# Fitting a minibinder to a methyltransferase domain

How can one small protein complement exposed hydrophobic side chains, a glycine-rich loop and charges of both signs? This site on a methyltransferase domain presents all three to a 75-residue minibinder, which faces it with helices 2 and 4.

Target sequence: MKRILDACCGSRMFWFDKSNQDVIFMDKRQLQTNLCDGRKLEVNPDIVADFRNMPFDDESFYMVVFDPPHLLRGGDKSWLVQKYGRLNETWPEDLKQGFDECMRVLKPNGTLIFKWNEEQIKLSEILKVIDYVPLIGNKRSKTHWLVFMKGAEQ

Starting binder: GEEEFEAAVEELVKAGGIKNPKDVRLYGKEAMEEFGLTPEQVRRVFKAYRPKSVEELEEALEKAVKKVKKEAAEN

Co-folded model of the target and the binder:
């Protein structure tokens, strides 16, 4: 049984071992394209699924990494959109559903790691729509890494 | 550096095509981080192309990346 879920894995850019056997890599997209500098961009999840309705039982994982799309604007052929994905106009509800699904599939006391770039949508707007409070975090430039624990008192 | 980049972002937004400086900043920074353009190269793209939309900005940055890659391969 795999112990970790990467719920929006993209090209798995932040994993030291992109084939870690303890990780299920999930994304709603599956694509392969060439970047304008000739490098390949590949989104190739183990499971293709929407983070709003994850195909896992309750309390399945010790850790969930949640790096959802953070872009509202851009066309489907945009290299930024291909790299990161794009949110819909319904993003407040979509992200709340995503957080709820992350917490549902986490075991008691499990850890959620949330990555968010706040260039287009401020982190404060995310925190207003979810029912969870981060425990610790770090920010570099516009990118946050936040840690939540399932069941922690607010 | 950073101050000169931010000034160029503001100048492009003042030119009137792209209204949201956050978009200009995001695409400029991603071109630097992902493709290795220098701040000067990005500023030259802003001035030379005067893109009027995010799509035009992205196309202009892609052309600059391809030009830099071609010049590097020839040297």
């Amino acid at each position: 049984m795999k112990r970790i879920l990467d719920a929006c894995c993209g090209s798995r850019m932040f994993w030291f071992d992109k084939s870690n056997q303890d990780v299920i890599f999930m994304d709603k997209r599956q694509l392969q394209t060439n970047l304008c500098d000739g490098r390949k961009l590949e989104v190739n999840p183990d499971i293709v699924a929407d983070f709003r309705n994850m195909p896992f039982d309750d309390e399945s994982f010790y850790m969930v990494v949640f790096d959802p799309p953070h872009l509202l604007r851009g066309g489907d052929k945009s290299w930024l959109v291909q790299k990161y994905g794009r949110l819909n106009e319904t993003w407040p509800e979509d992200l709340k559903q995503g957080f709820d699904e992350c917490m549902r599939v986490l075991k008691p006391n499990g850890t959620l790691i949330f990555k968010w770039n706040e260039e287009q949508i401020k982190l404060s707007e995310i925190l207003k729509v979810i029912d969870y409070v981060p425990l610790i975090g770090n920010k570099r430039s516009k990118t946050h890494w936040l840690v939540f624990m399932k069941g922690a008192e607010q | 550096g950073e101050e000169e980049f931010e000034a160029a972002v503001e100048e492009l937004v003042k030119a009137g095509g792209i209204k949201n400086p956050k978009d200009v900043r995001l695409y400029g920074k991603e071109a630097m981080e992902e493709f290795g353009l220098t701040p000067e190269q990005v500023r030259r793209v802003f001035k030379a192309y005067r893109p009027k939309s995010v799509e035009e900005l992205e196309e202009a940055l892609e052309k600059a990346v391809k030009k830099v890659k071609k010049e590097a391969a020839e040297n």

All structures and outcomes here come from computation, with nothing measured in the laboratory. Each design makes replacements in the running best, initially the starting binder.

## Helix 2 and its neighbors

Problem: Binder F35 lies against target L35, C36, D37 and W79, and binder K69 against target D37. What does F35V/K69H do?

Solution: The design ranks worse and cannot be placed reliably on the target. Valine may be too small to replace the ring, though either replacement could be responsible.

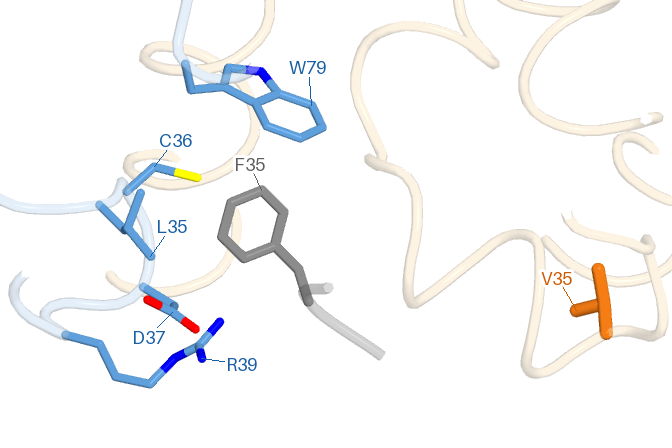
F35V, overlaid on the earlier pose, with the old side chain gray, the new one orange, and target residues including L35, C36 and W79 blue. In every panel, a dashed line is a polar contact in that particular model; the text counts only contacts that most of the models share.

Problem: Binder K22 only grazes target E119 and Q120. How does the charge reversal K22E fare?

Solution: Predicted affinity increases, and K22E is kept. The glutamate rests against both residues and forms a salt bridge with target R73, which binder N20 now also touches. An acid probably suits the nearby arginine better than lysine does.

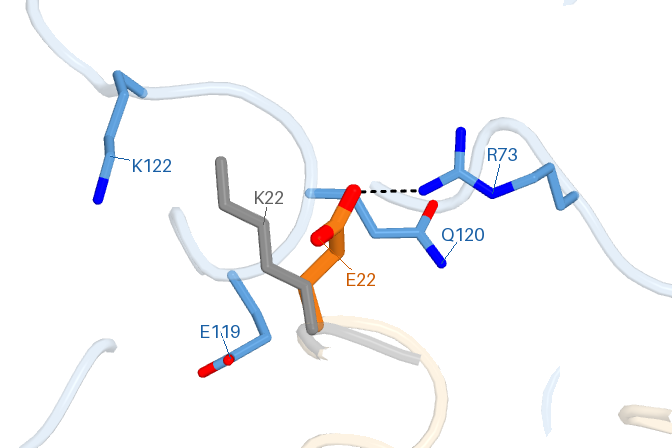
K22E beside target R73, E119 and Q120.

Problem: Binder L26 touches target E119 and Q120, binder E33 has no steady partner, and binder E62 meets target C36 and W79. What follows from L26I/E33K/E62M?

Solution: The design ranks better, so all three carry forward. Binder I26 retains target E119, M62 keeps both partners, and binder E34 gains target W79. Yet binder K33 approaches the like-charged target K83, so the contacts offer no clear explanation.

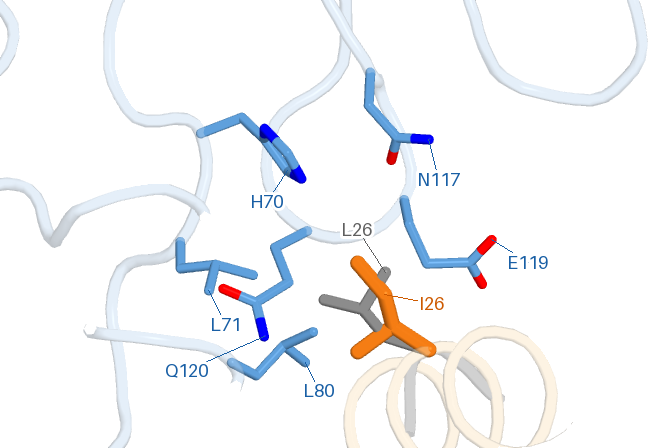
L26I among target L71, L80, E119 and Q120.

Problem: Binder K33 sits near the positive target K83. What happens with K33G?

Solution: Predicted affinity is lower, and lysine stays. Glycine makes no lasting contact; its flexibility may destabilize helix 2 enough to outweigh any relief from repulsion.

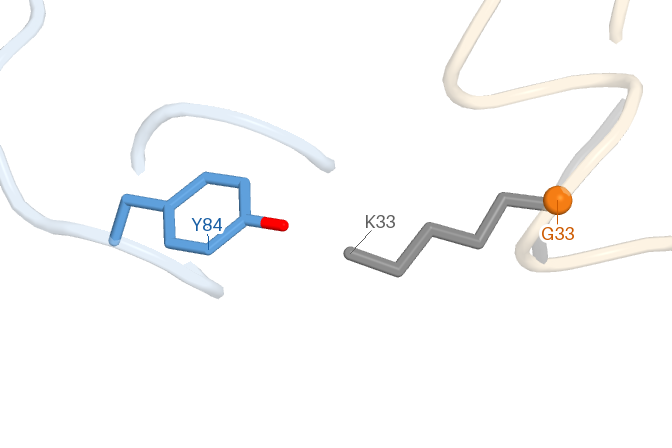
K33G with target Y84.

Problem: Binder E22 pairs with target R73, and binder I26 touches target E119. Binder E30 contacts target W79 and L80, forms a salt bridge with K83 and hydrogen-bonds to Y84. How does E22Q/I26S/E30F compare?

Solution: It ranks far worse. Binder S26 hydrogen-bonds to target Q120 and F30 keeps the same neighbors, but the salt bridges from positions 22 and 30 vanish, which may contribute.

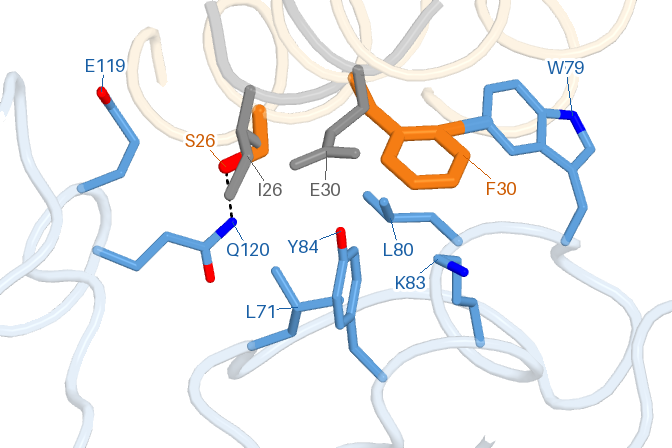
E30F and I26S near target W79, L80, K83, Y84 and Q120.

## The target's glycine-rich loop and its surroundings

Problem: Binder E58, on helix 4, hydrogen-bonds to target S78 and the backbone of W79, while binder M62 touches target C36 and W79. What does E58S/M62E bring?

Solution: Predicted affinity is far higher, making this the running best. Binder S58 touches target S78, and the restored E62 keeps methionine's partners. Binder Y27 gains contact with target G74 and S78 and a hydrogen bond to the G75 backbone, although binder E30 loses its salt bridge. A smaller residue at 58 plausibly lets the loop settle against the binder, but neither replacement is tested alone.

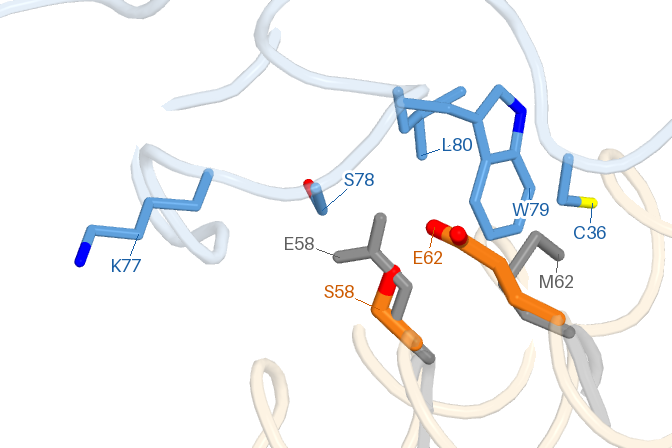
E58S and M62E facing target C36, S78 and W79.

Problem: Binder E55 rests on target G75 and K77 and hydrogen-bonds to the backbone of D76 and K77. What is the effect of E55W?

Solution: Predicted affinity decreases sharply. Tryptophan touches only target K77, and the likely cost is the backbone bonds that a carboxylate can accept and an indole cannot.

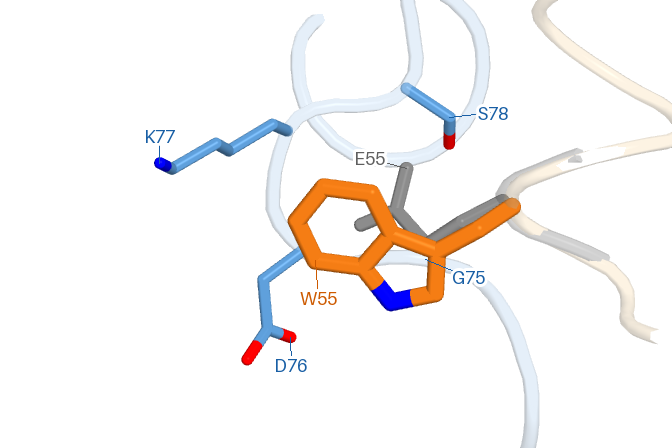
E55W along target G75, D76, K77 and S78.

Problem: Binder R25 forms a salt bridge with target E119. Where does R25L rank?

Solution: It ranks worse. Leucine hardly reaches target E119, and although binder K29 takes up a salt bridge there, it apparently does not fully compensate.

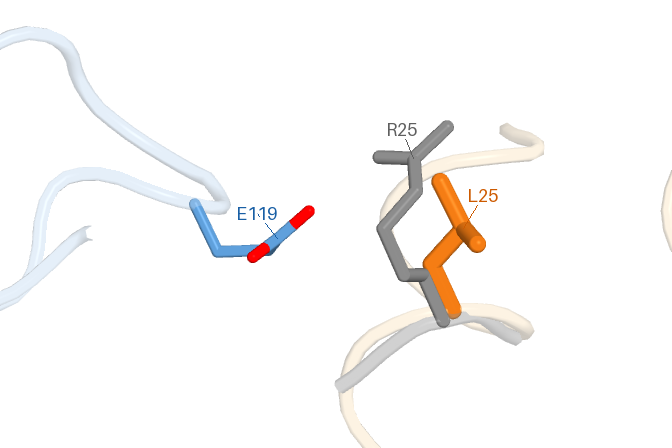
R25L opposite target E119.

Problem: Binder Y27 touches target G74, W79 and L80 and hydrogen-bonds to G75 and S78; binder E62 meets target C36 and W79. What about Y27M/E62Y?

Solution: The design is predicted to bind far worse. Methionine keeps only target W79 and L80, and the new tyrosine only target C36. Losing the hydroxyl at 27 may loosen the hold on the loop.

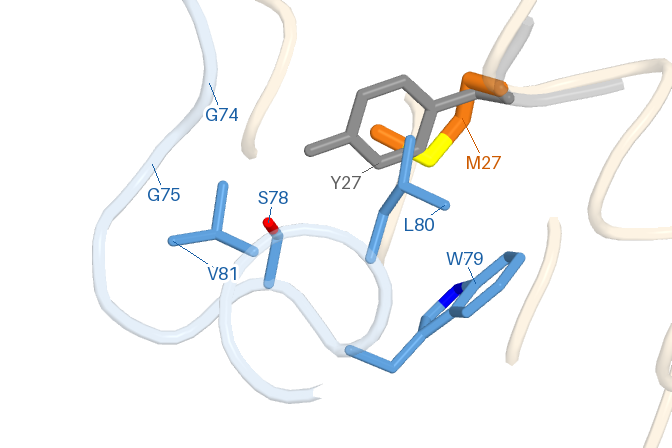
Y27M beside target G74, G75, S78 and W79.

Problem: Binder E22 pairs with target R73, binder E62 touches target C36 and W79, and binder K69 hydrogen-bonds to the target D37 backbone. How does E22D/E62V/K69I fare?

Solution: Predicted affinity is much lower. The shorter aspartate misses target R73 and sits near the negative E119, valine loses target W79, and isoleucine touches target D37 without bonding. Any of these could matter.

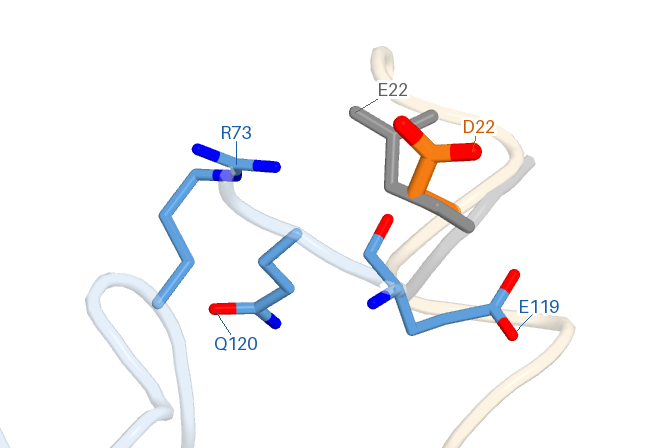
E22D near target R73, E119 and Q120.

Problem: With binder E22 paired to target R73 and binder L61 against target W79, what does E22R/L61Y do?

Solution: It ranks far worse. Arginine loses the salt bridge and approaches the positive target K122, while tyrosine finds no steady partner. Repulsion and lost packing probably both contribute.

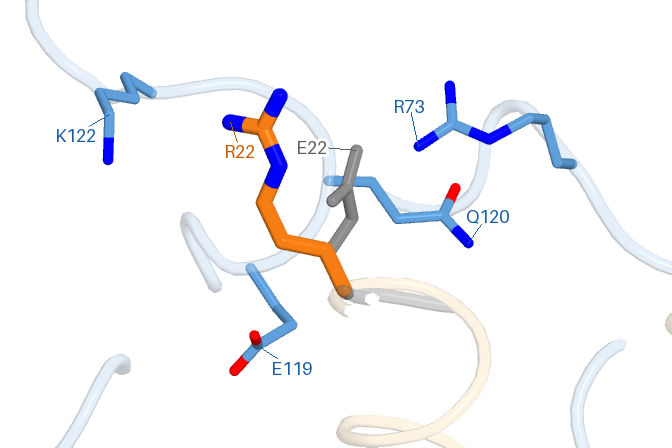
E22R among target R73, E119, Q120 and K122.

Problem: Binder E55 bonds to the backbone of target D76 and K77. What happens with E55D, which keeps the charge?

Solution: Predicted affinity decreases. Aspartate bonds to the target G75 backbone instead, and binder Y27 loses its own bond there. Reach appears to matter, since charge alone does not preserve the arrangement.

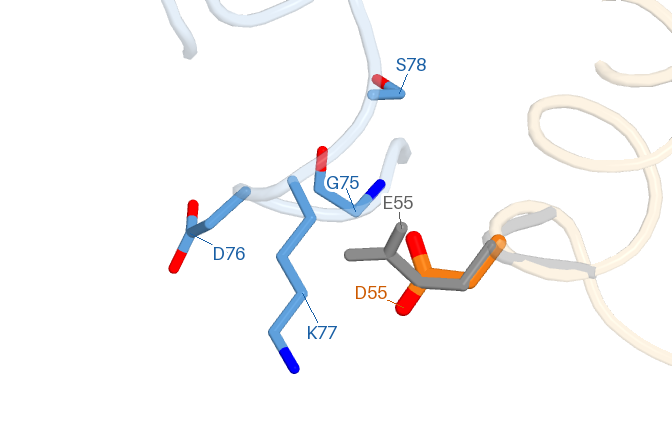
E55D alongside target G75, D76 and K77.

Problem: Binder E55 holds the loop backbone, while binder S58 and K66 touch target S78 and C36, respectively. How does E55A/S58Q/K66Q compare?

Solution: It is predicted to bind much worse. Alanine leaves the loop, binder Q58 touches target S78 and W79, and binder Q66 only brushes target C36. Lost backbone bonds and renewed bulk at 58 are plausible causes.

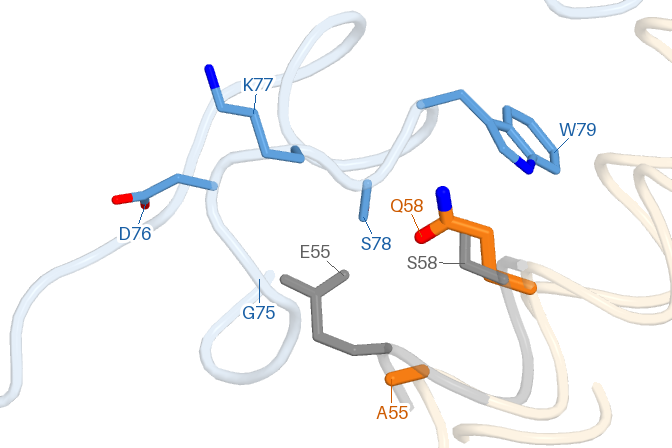
S58Q and E55A by target D76, K77, S78 and W79.

Problem: Binder D23 pairs with target R73 and hydrogen-bonds to Q120, while binder E30 and S58 touch target L80 and S78, respectively. What comes of D23N/E30D/S58A?

Solution: The design ranks far worse, with no dependable model of the complex. Neutralizing binder D23 is one suspect, but there are no contacts to confirm it.

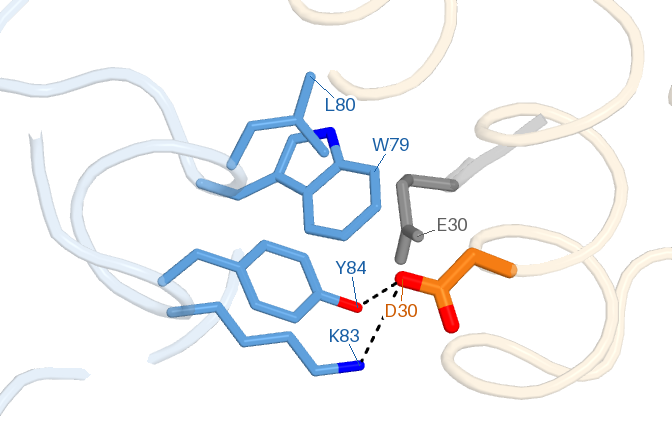
E30D with target W79, L80, K83 and Y84.

## The patch around target C36 and W79

Problem: Binder F35 spans target L35, C36, D37 and W79, and binder V65 touches target C36 and D37. What does F35M/V65I yield?

Solution: Predicted affinity decreases steeply. Isoleucine gains target W79, but methionine loses target L35 and C36, and binder E34 loses its salt bridge to target R39. A flexible chain may cover this patch less well than a ring.

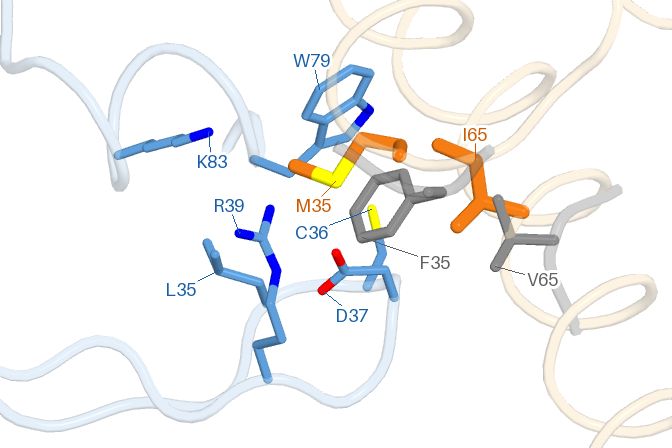
F35M and V65I facing target L35, C36, D37 and W79.

Problem: Binder R25 pairs with target E119, while binder F35 and V65 share target C36 and D37. Where does R25K/F35I/V65M land?

Solution: It ranks far worse, and its position on the target is uncertain. Each replacement preserves charge or hydrophobicity, suggesting that shape counts too.

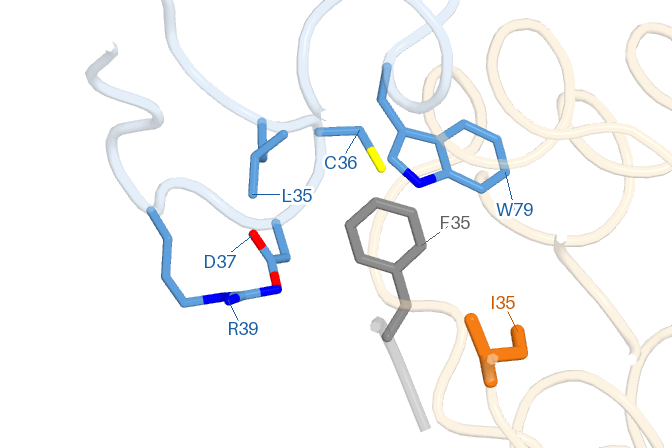
F35I, overlaid on the earlier pose, near target L35, C36, D37 and W79.

Problem: Binder Y27 bonds to target G75 and S78 and, like binder F35, touches target W79. What is the result of Y27N/F35M?

Solution: Predicted affinity is far lower, and no trustworthy pose emerges. Removing both rings probably strips away much of the packing around target W79.

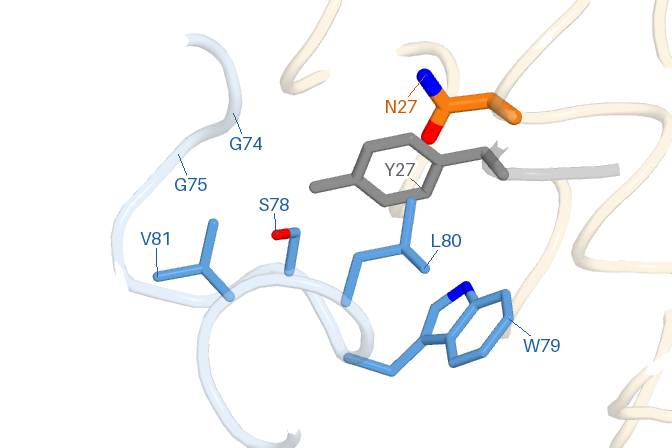
Y27N with target G74, G75, S78, W79 and L80.

## The whole interface

The overall best design carries K22E/L26I/E33K/E58S. It ranks far better than the start, and its interface is modelled with confidence.

Final binder: GEEEFEAAVEELVKAGGIKNPEDVRIYGKEAMKEFGLTPEQVRRVFKAYRPKSVEELSEALEKAVKKVKKEAAEN

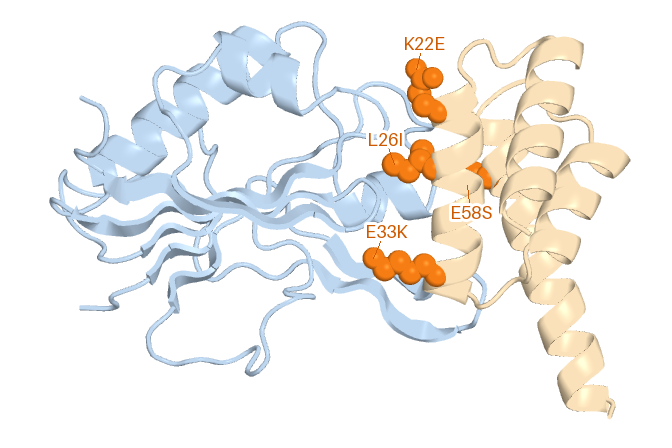
The final complex, with the target pale blue, the binder pale orange, and side chains that differ from the start as orange spheres.

The predictions favor aromatic rings at binder positions 27 and 35: tyrosine to bond with the glycine-rich loop, and phenylalanine to cover target L35, C36 and W79, supported by binder I26, L61 and V65. They also favor a small serine at 58. These preferences are inferred from combined replacements.

Single replacements give firmer support to glutamate at binder position 22 for target R73, arginine at 25 for target E119, and glutamate at 55 to reach the loop backbone. Binder D23 and E34 add modelled salt bridges.

The predictions disfavor glycine at binder position 33, a shorter acid or bulky ring at 55, and combinations that remove the aromatic rings or the acids facing target R73. Even conservative replacements deserve caution, because this site appears to select for length and shape as well as charge.